Changing a minibinder against a YCII-related protein

The target was a YCII-related domain-containing protein from Bacteroidota, possibly one domain of a longer chain.

Target sequence: MNKELKEQLLLFYQKCDSFKGKTVYIKEYISTHKDNFDRHFTTFSELKFKLNNFGVRLSGGRVFFMADEQMYEIGGDIIIAIKSKENNEFELMEKYSETVYRKSILKFE

Its site consisted of β-strands and adjoining loops, with a mixture of hydrophobic, polar and charged side chains.

Starting sequence of the 83-residue binder: GIYVKAHFRIYRRGRLVAERDGEGDVDSERGPFIFEIEYDGERLPIPILVQRSRDPDREVVFRAEADDPPLTIEITVYARRLR

Predicted starting complex, target first:
Amino acid sequence: MNKELKEQLLLFYQKCDSFKGKTVYIKEYISTHKDNFDRHFTTFSELKFKLNNFGVRLSGGRVFFMADEQMYEIGGDIIIAIKSKENNEFELMEKYSETVYRKSILKFE
Amino acid sequence: GIYVKAHFRIYRRGRLVAERDGEGDVDSERGPFIFEIEYDGERLPIPILVQRSRDPDREVVFRAEADDPPLTIEITVYARRLR
């Protein structure tokens, strides 16, 4: 992970701490193609919950968005891109392998 | 790993054209699982990601879409077990 991306992630983590108590809306896209999530076999799912807590594990870099009965986990150590958008919306890209990618779109309200 | 069972409903232009069953063993709690199903002579790699803590209850439904051929696939994951 390059230095610029690490700095962007740290800023994102700081913002996530401030979003406790808000509702998070999550769109998850899993694809076998990095550059075109709309094209070949993309699996989609959605989650919505109140953000009770946020955590980053010291080793391994796992990132947790937690509710009472569920959480959403992102592999912080495998993030390859982050985009901050308006209205507390963020797009994160994870690379699991050369042929498997996950895009997470998180919006905090 | 996590042992997973899933049912696939394959739609083309809003019509159910095929159903398939799949199962597999996921090496990691964080790792994606790729179901390979065959339809119309082609192998379709359908990625899913199973996380124990995300959906602790029974069935989880995913949707996958493809452009060539244009298909919508409904995936119902109905069994997840630690192994």

All structures and effects on binding came from computer prediction, not from measurement. Each trial was made on the current lead, the best design up to that point, and compared with it. Residues belong to the binder unless marked as the target's.

Trial 1. E65S/D68P changed a strand residue that made backbone hydrogen bonds with target F41 and T42, and a loop residue with no steady contact. Predicted affinity rose sharply, making this the current lead. The binder shifted: S65 paired with the backbone of target F44, P68 grazed target R39 and H40, and R52 gained a salt bridge to target E28. The new strand pairing may have fitted better, though neither change was tested alone.

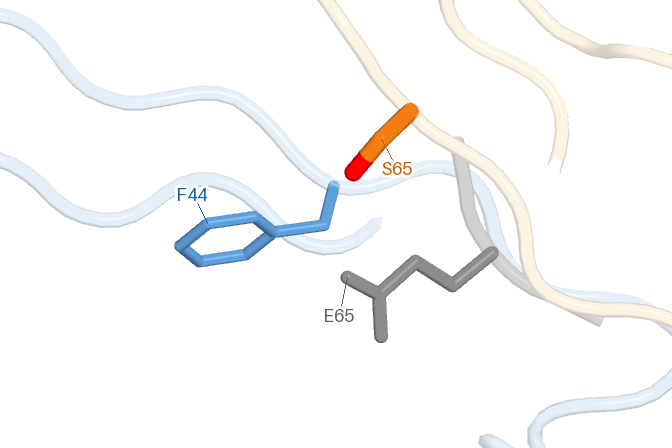
E65S near target F44, with the old binder laid onto the new pose; old side chains are gray, new ones orange and target residues blue. Throughout, dashed lines are the polar contacts of just the one model drawn; the text follows the consensus of the predictions, so the two can differ.

Trial 2. E29N/A64T replaced a loop glutamate salt-bridged to target R62 and a strand alanine lightly touching target T43, F44 and S45. The variant was predicted to bind more weakly. Uncharged N29 only brushed the arginine, T64 grazed target H40 and F41, and R54 lost its packing on target M66 and M71. Either loss could have mattered.

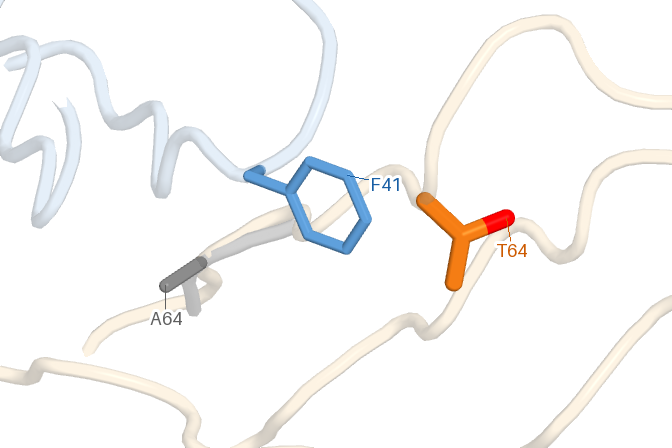
A64T beside target F41.

Trial 3. In R30Q/S65T/P69D, the old residues supplied a salt bridge to target D77, backbone pairing with target F44 and packing on target H40, respectively. Predicted affinity fell steeply. The binder moved, Q30 and D69 had no steady partners, and T65 lost the pairing, suggesting that several anchors had failed together.

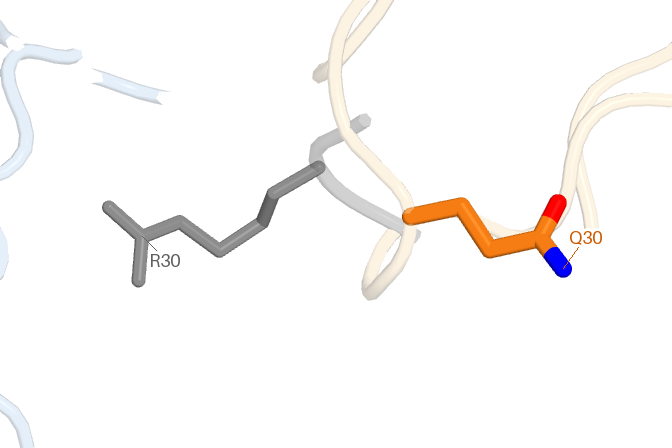
R30Q, with no target residue close enough to draw.

Trial 4. P45R/P47R replaced two strand prolines. P45 only grazed target T32, whereas P47 packed on target I30, T32 and T43 and made a backbone hydrogen bond to the last. The pair was predicted to be strongly deleterious, and no reliable complex emerged. Long, charged side chains may have suited this compact, uncharged patch poorly.

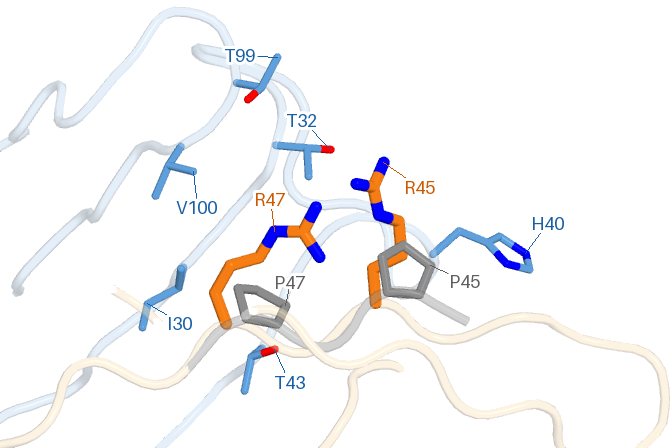
P45R/P47R with target I30, T32, H40 and T43.

Trial 5. R58W/A64L removed a loop salt bridge to target E69 and enlarged the alanine beside target T43, F44 and S45. Predicted binding was much weaker, with no dependable placement of the binder. Lost charge pairing or crowding between the strands could have been responsible.

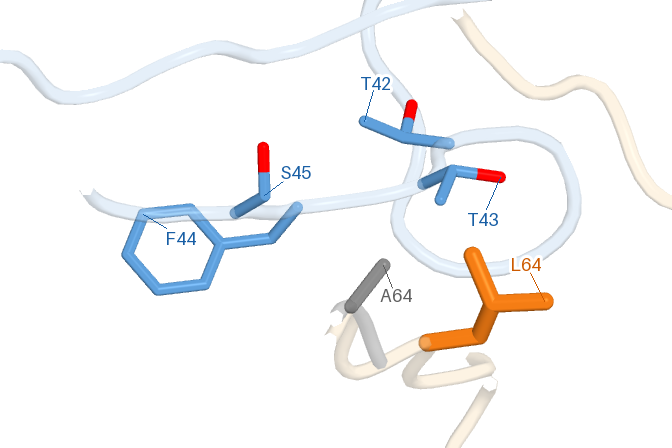
A64L beside target T42, T43, F44 and S45.

Trial 6. Q51R/R58K/A66H altered a loop glutamine packed on target E73, the arginine paired with target E69, and a strand alanine just touching target T42. Predicted affinity dropped markedly. In a shifted pose, R51 took over R52's bonds to target E28 and S45, H66 packed on target F41, and K58 lost the salt bridge. The new contacts apparently did not offset the losses.

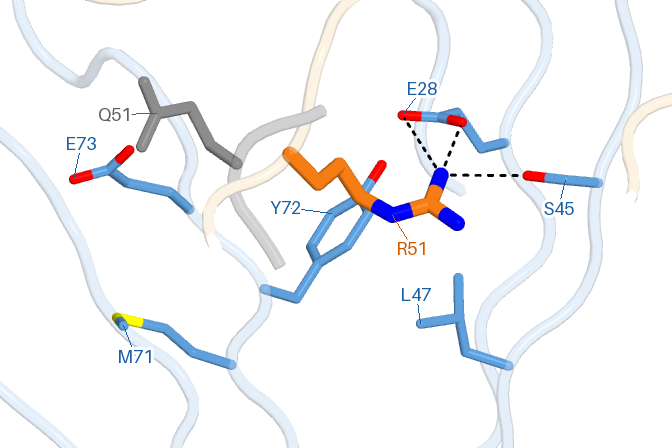
Q51R with target E28, S45, L47 and E73.

Trial 7. E29R/R30K/P68V changed the salt-bridge partners of target R62 and D77, plus the proline near target R39 and H40. The combination was predicted to be deleterious. Both bridges disappeared, and although V68 packed on target F41, R29 lay against target R62, a probably unfavorable meeting of positive charges.

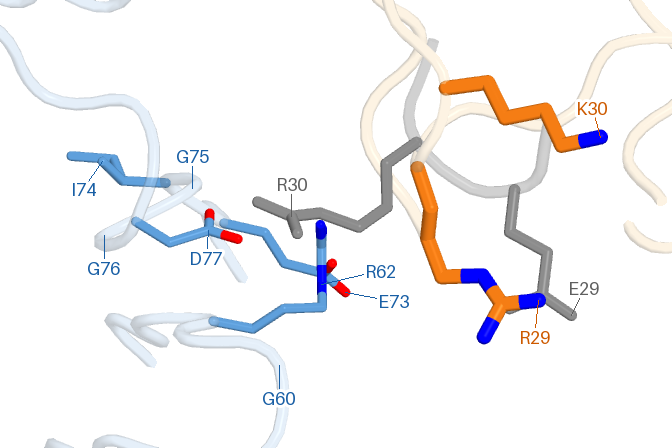
E29R/R30K near target R62, E73 and D77.

Trial 8. P47V/R81K replaced the proline on target I30, T32 and T43 and a strand arginine that brushed target M71. The design was predicted to bind far more weakly and could not be placed with confidence. Valine is also small and nonpolar, so proline's ring shape or backbone restraint may have mattered, though R81K could have contributed.

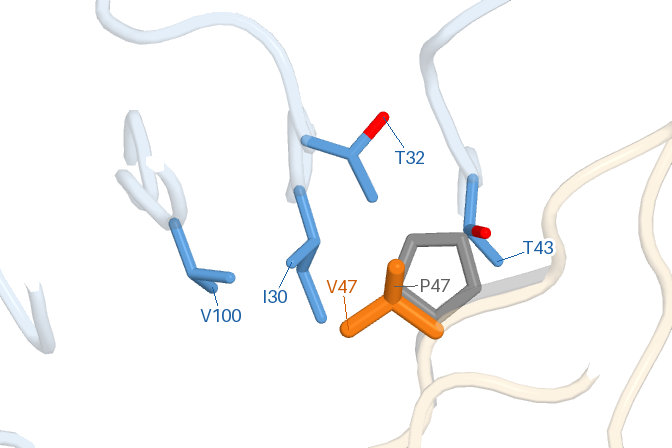
P47V with target I30, T32, T43 and V100.

Trial 9. A64S/D67E added a hydroxyl beside target T43, F44 and S45 and lengthened a loop aspartate that grazed target R39. Predicted affinity fell. S64 hydrogen-bonded to target S45 and E67 packed on target R39, but R52 lost its bonds to target E28 and S45 and approached target R62. The exchange seems to have cost more than it returned.

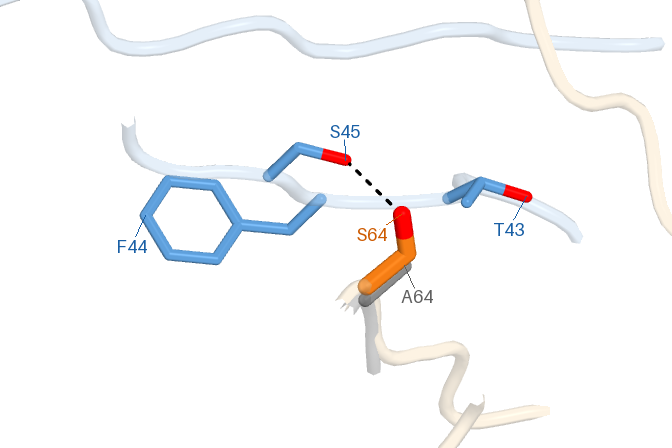
A64S beside target T43, F44 and S45.

Trial 10. P45D/A66L/P68T changed residues in faint contact with target T32, T42 and the R39–H40 loop, respectively. The set was predicted to be neutral, and the current lead stayed. L66 packed on target F41 and T42, D45 and T68 remained peripheral, and P47 lost its packing on target T32 and T43. Gains and losses perhaps canceled.

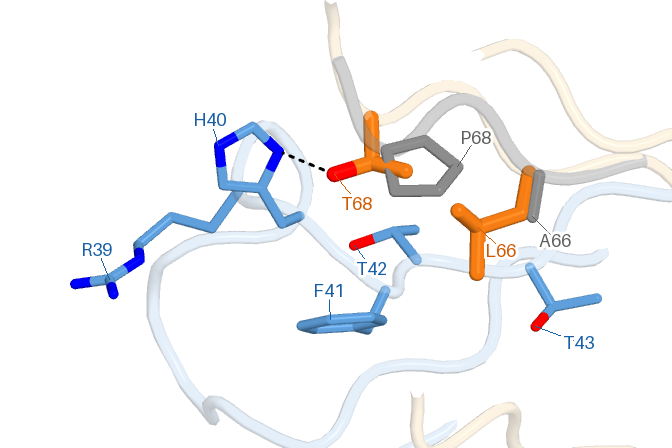
A66L/P68T along target R39 to T43.

Trial 11. E29Q/I46W/I48S neutralized the partner of target R62 and replaced two strand isoleucines, both grazing target T43 and I48 also target I30. A large fall in affinity was predicted, with no trustworthy bound arrangement. The isoleucines may have supported the binder's own fold, but their slight contacts did not explain the result.

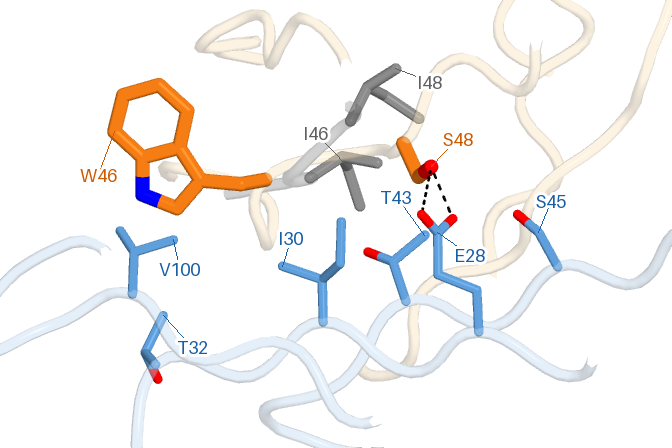
I46W/I48S near target E28, I30, T32 and T43.

Trial 12. P32Y/L49V/Q51R changed a strand proline on target Y96 and V100, a strand leucine on target I30, Y96 and R102, and the glutamine on target E73. The variant was predicted to bind much more tightly and became the current lead. Y32 added packing and a hydrogen bond with target S97, while V49 kept the leucine's partners. R51 formed a salt bridge with target E28, hydrogen-bonded to target S45 and packed on target L47, as R52 paired with target E73. Serving both glutamates plausibly helped, though Q51R had also appeared in trial 6, so its value may have depended on the accompanying changes.

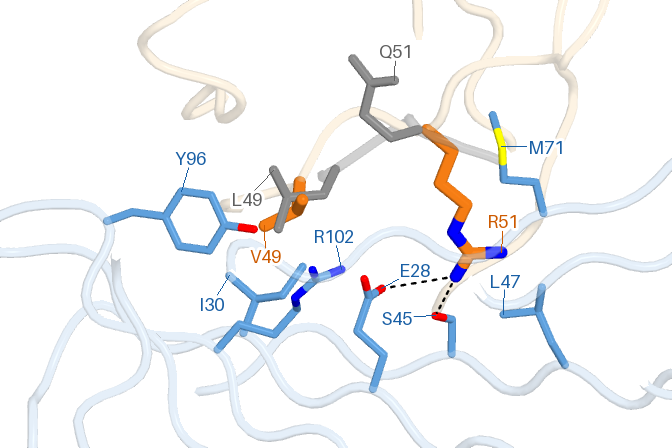
L49V/Q51R with target E28, I30, S45, L47, Y96 and R102.

Trial 13. P47N/S53F replaced the proline packed on target I30 and T32 and a loop serine just reaching target M71. Predicted binding weakened greatly. N47 kept the backbone bond to target T43 but left target T32, and F53 found no steady partner. The binder shifted and R51 lost target E28 and S45, consistent with proline helping to position the interface.

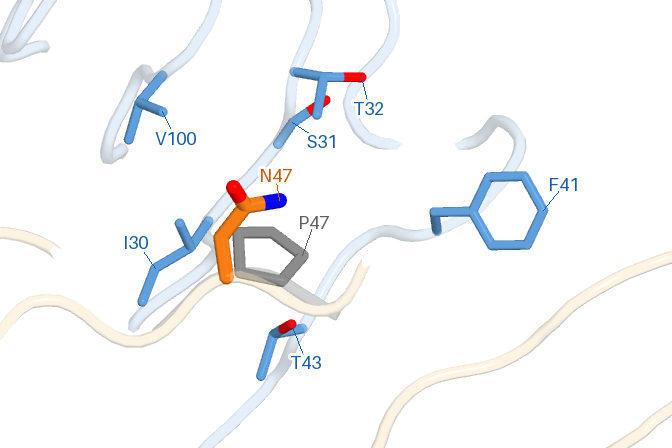
P47N near target I30, T32 and T43.

Trial 14. I46D/S53L altered residues lightly touching target T43 and M71, respectively. The changes were predicted to be highly deleterious and yielded no credible complex. As in trial 11, losing the isoleucine may have unsettled its strand, something the contacts could not establish.

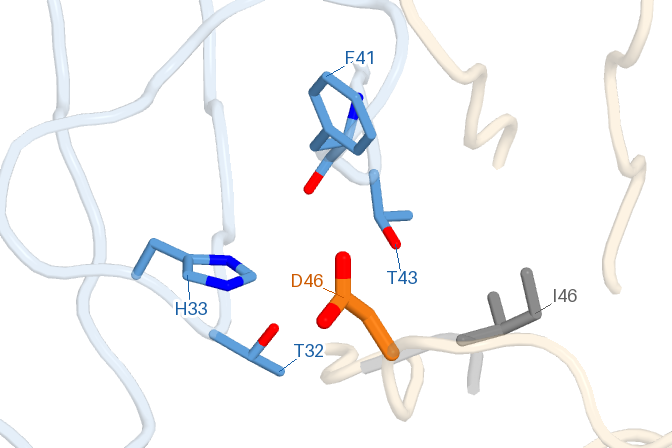
I46D near target T32, H33, F41 and T43.

Trial 15. D67E/P69L changed an aspartate by then salt-bridged to target R39 and the proline on target H40. Predicted affinity fell a long way. Neither new residue held a steady contact, and S65 lost a hydrogen bond to target R39. Gripping this target loop may have required a precise shape as well as charge.

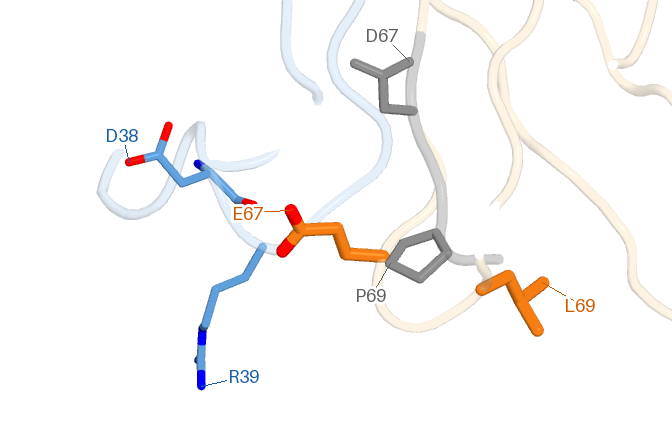
D67E/P69L near target D38 and R39.

Trial 16. Y32R/R58D/A64I replaced the tyrosine on target Y96, S97 and V100, reversed the charge facing target E69, and enlarged the alanine near target F44. Much weaker binding was predicted, and the binder's position was uncertain. Lost aromatic packing, repulsion between acids and crowding were all possible causes.

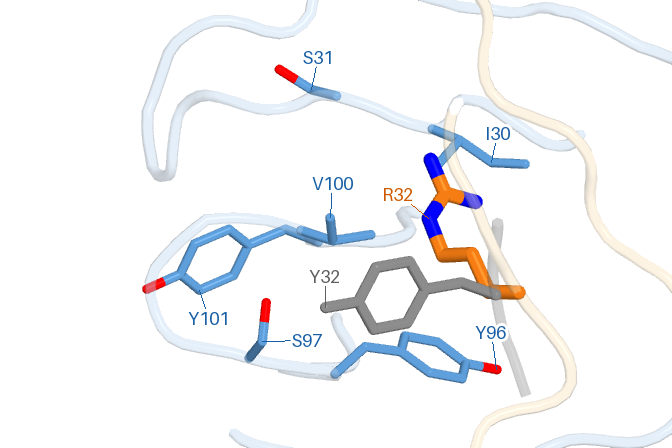
Y32R near target Y96, S97 and V100.

Trial 17. S65Y/A66H changed the serine bonded to target R39 and the backbone of target F44, and the alanine grazing target T42. The pair was predicted to be beneficial and became the current lead. Y65 kept only the backbone pairing, while H66 packed on target F41 and T42 and hydrogen-bonded to target T43 and the backbone of target T42. Histidine's polar ring may have offered bonds that leucine could not in trial 10, although A66H had not rescued trial 6 and was never tested alone.

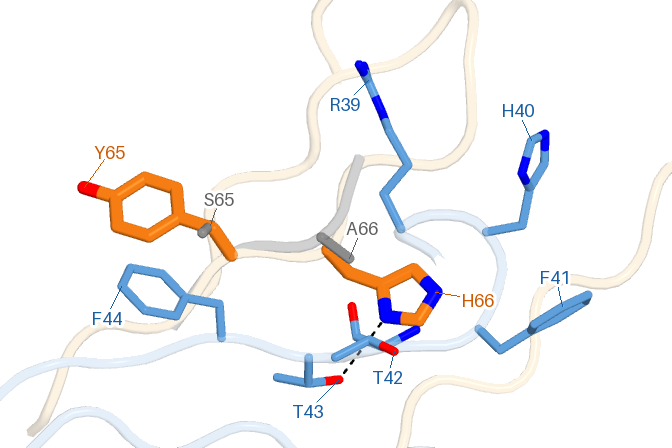
S65Y/A66H along target R39 to F44.

Trial 18. R51G/R58K/P69F removed the arginine contacting target E28, S45 and L47, and replaced the partner of target E69 and the proline on target R39 and H40. Predicted affinity dropped heavily. K58 kept the salt bridge, but F69 had no steady contact, and R52 abandoned target E73 to fill the vacated site. One arginine apparently could not do the work of two.

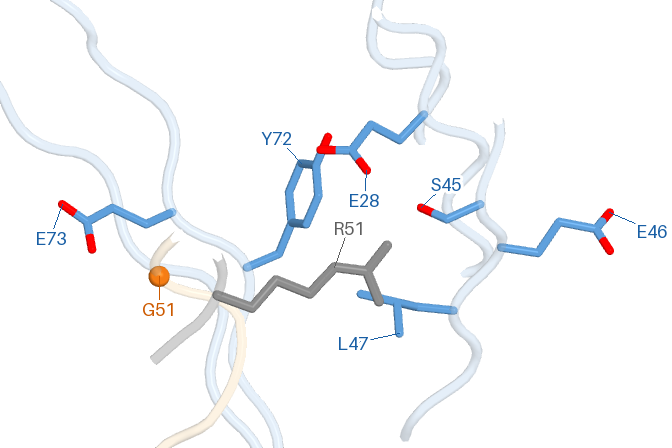
R51G with target E28, S45, L47 and E73.

The best design came from trial 17 and carried P32Y/L49V/Q51R/E65Y/A66H/D68P. It had a confidently modelled interface and was predicted to bind far more tightly than the start.

Final sequence: GIYVKAHFRIYRRGRLVAERDGEGDVDSERGYFIFEIEYDGERLPIPIVVRRSRDPDREVVFRAYHDPPPLTIEITVYARRLR

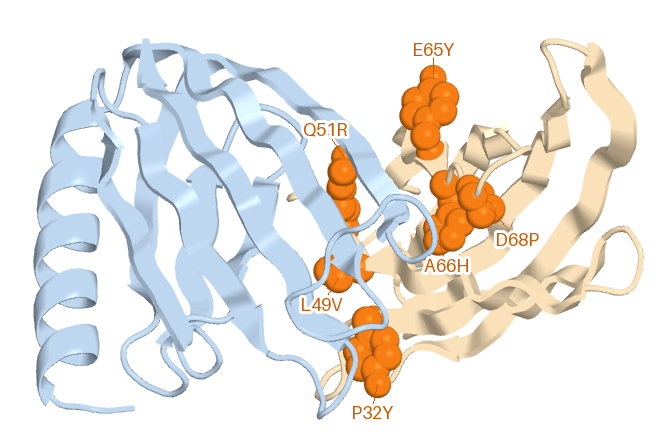
The final complex, with the target pale blue, the binder pale orange and side chains that differ from the start as orange spheres.

Because changes always came in groups, preferences at single positions remain inferences. The predictions favored an aromatic Y32 and a nonpolar V49 on the target patch formed by I30, Y96 and V100, with proline at 47 against target I30, T32 and T43. They favored arginines at 51, 52 and 58, facing target E28, E73 and E69, respectively, alongside R54 on target M66 and M71. Along the target's strand, position 65 paired with target F44 through its backbone, as either serine or tyrosine, and a polar ring at 66 suited target F41, T42 and T43. D67, P68 and P69 held the target loop at R39 and H40.

The predictions argued against replacing P47, P69, I46 or R58, enlarging A64, putting large hydrophobic residues at 53, or setting a positive charge at 29 against target R62. They also favored judging each new contact together with what its neighbors lost.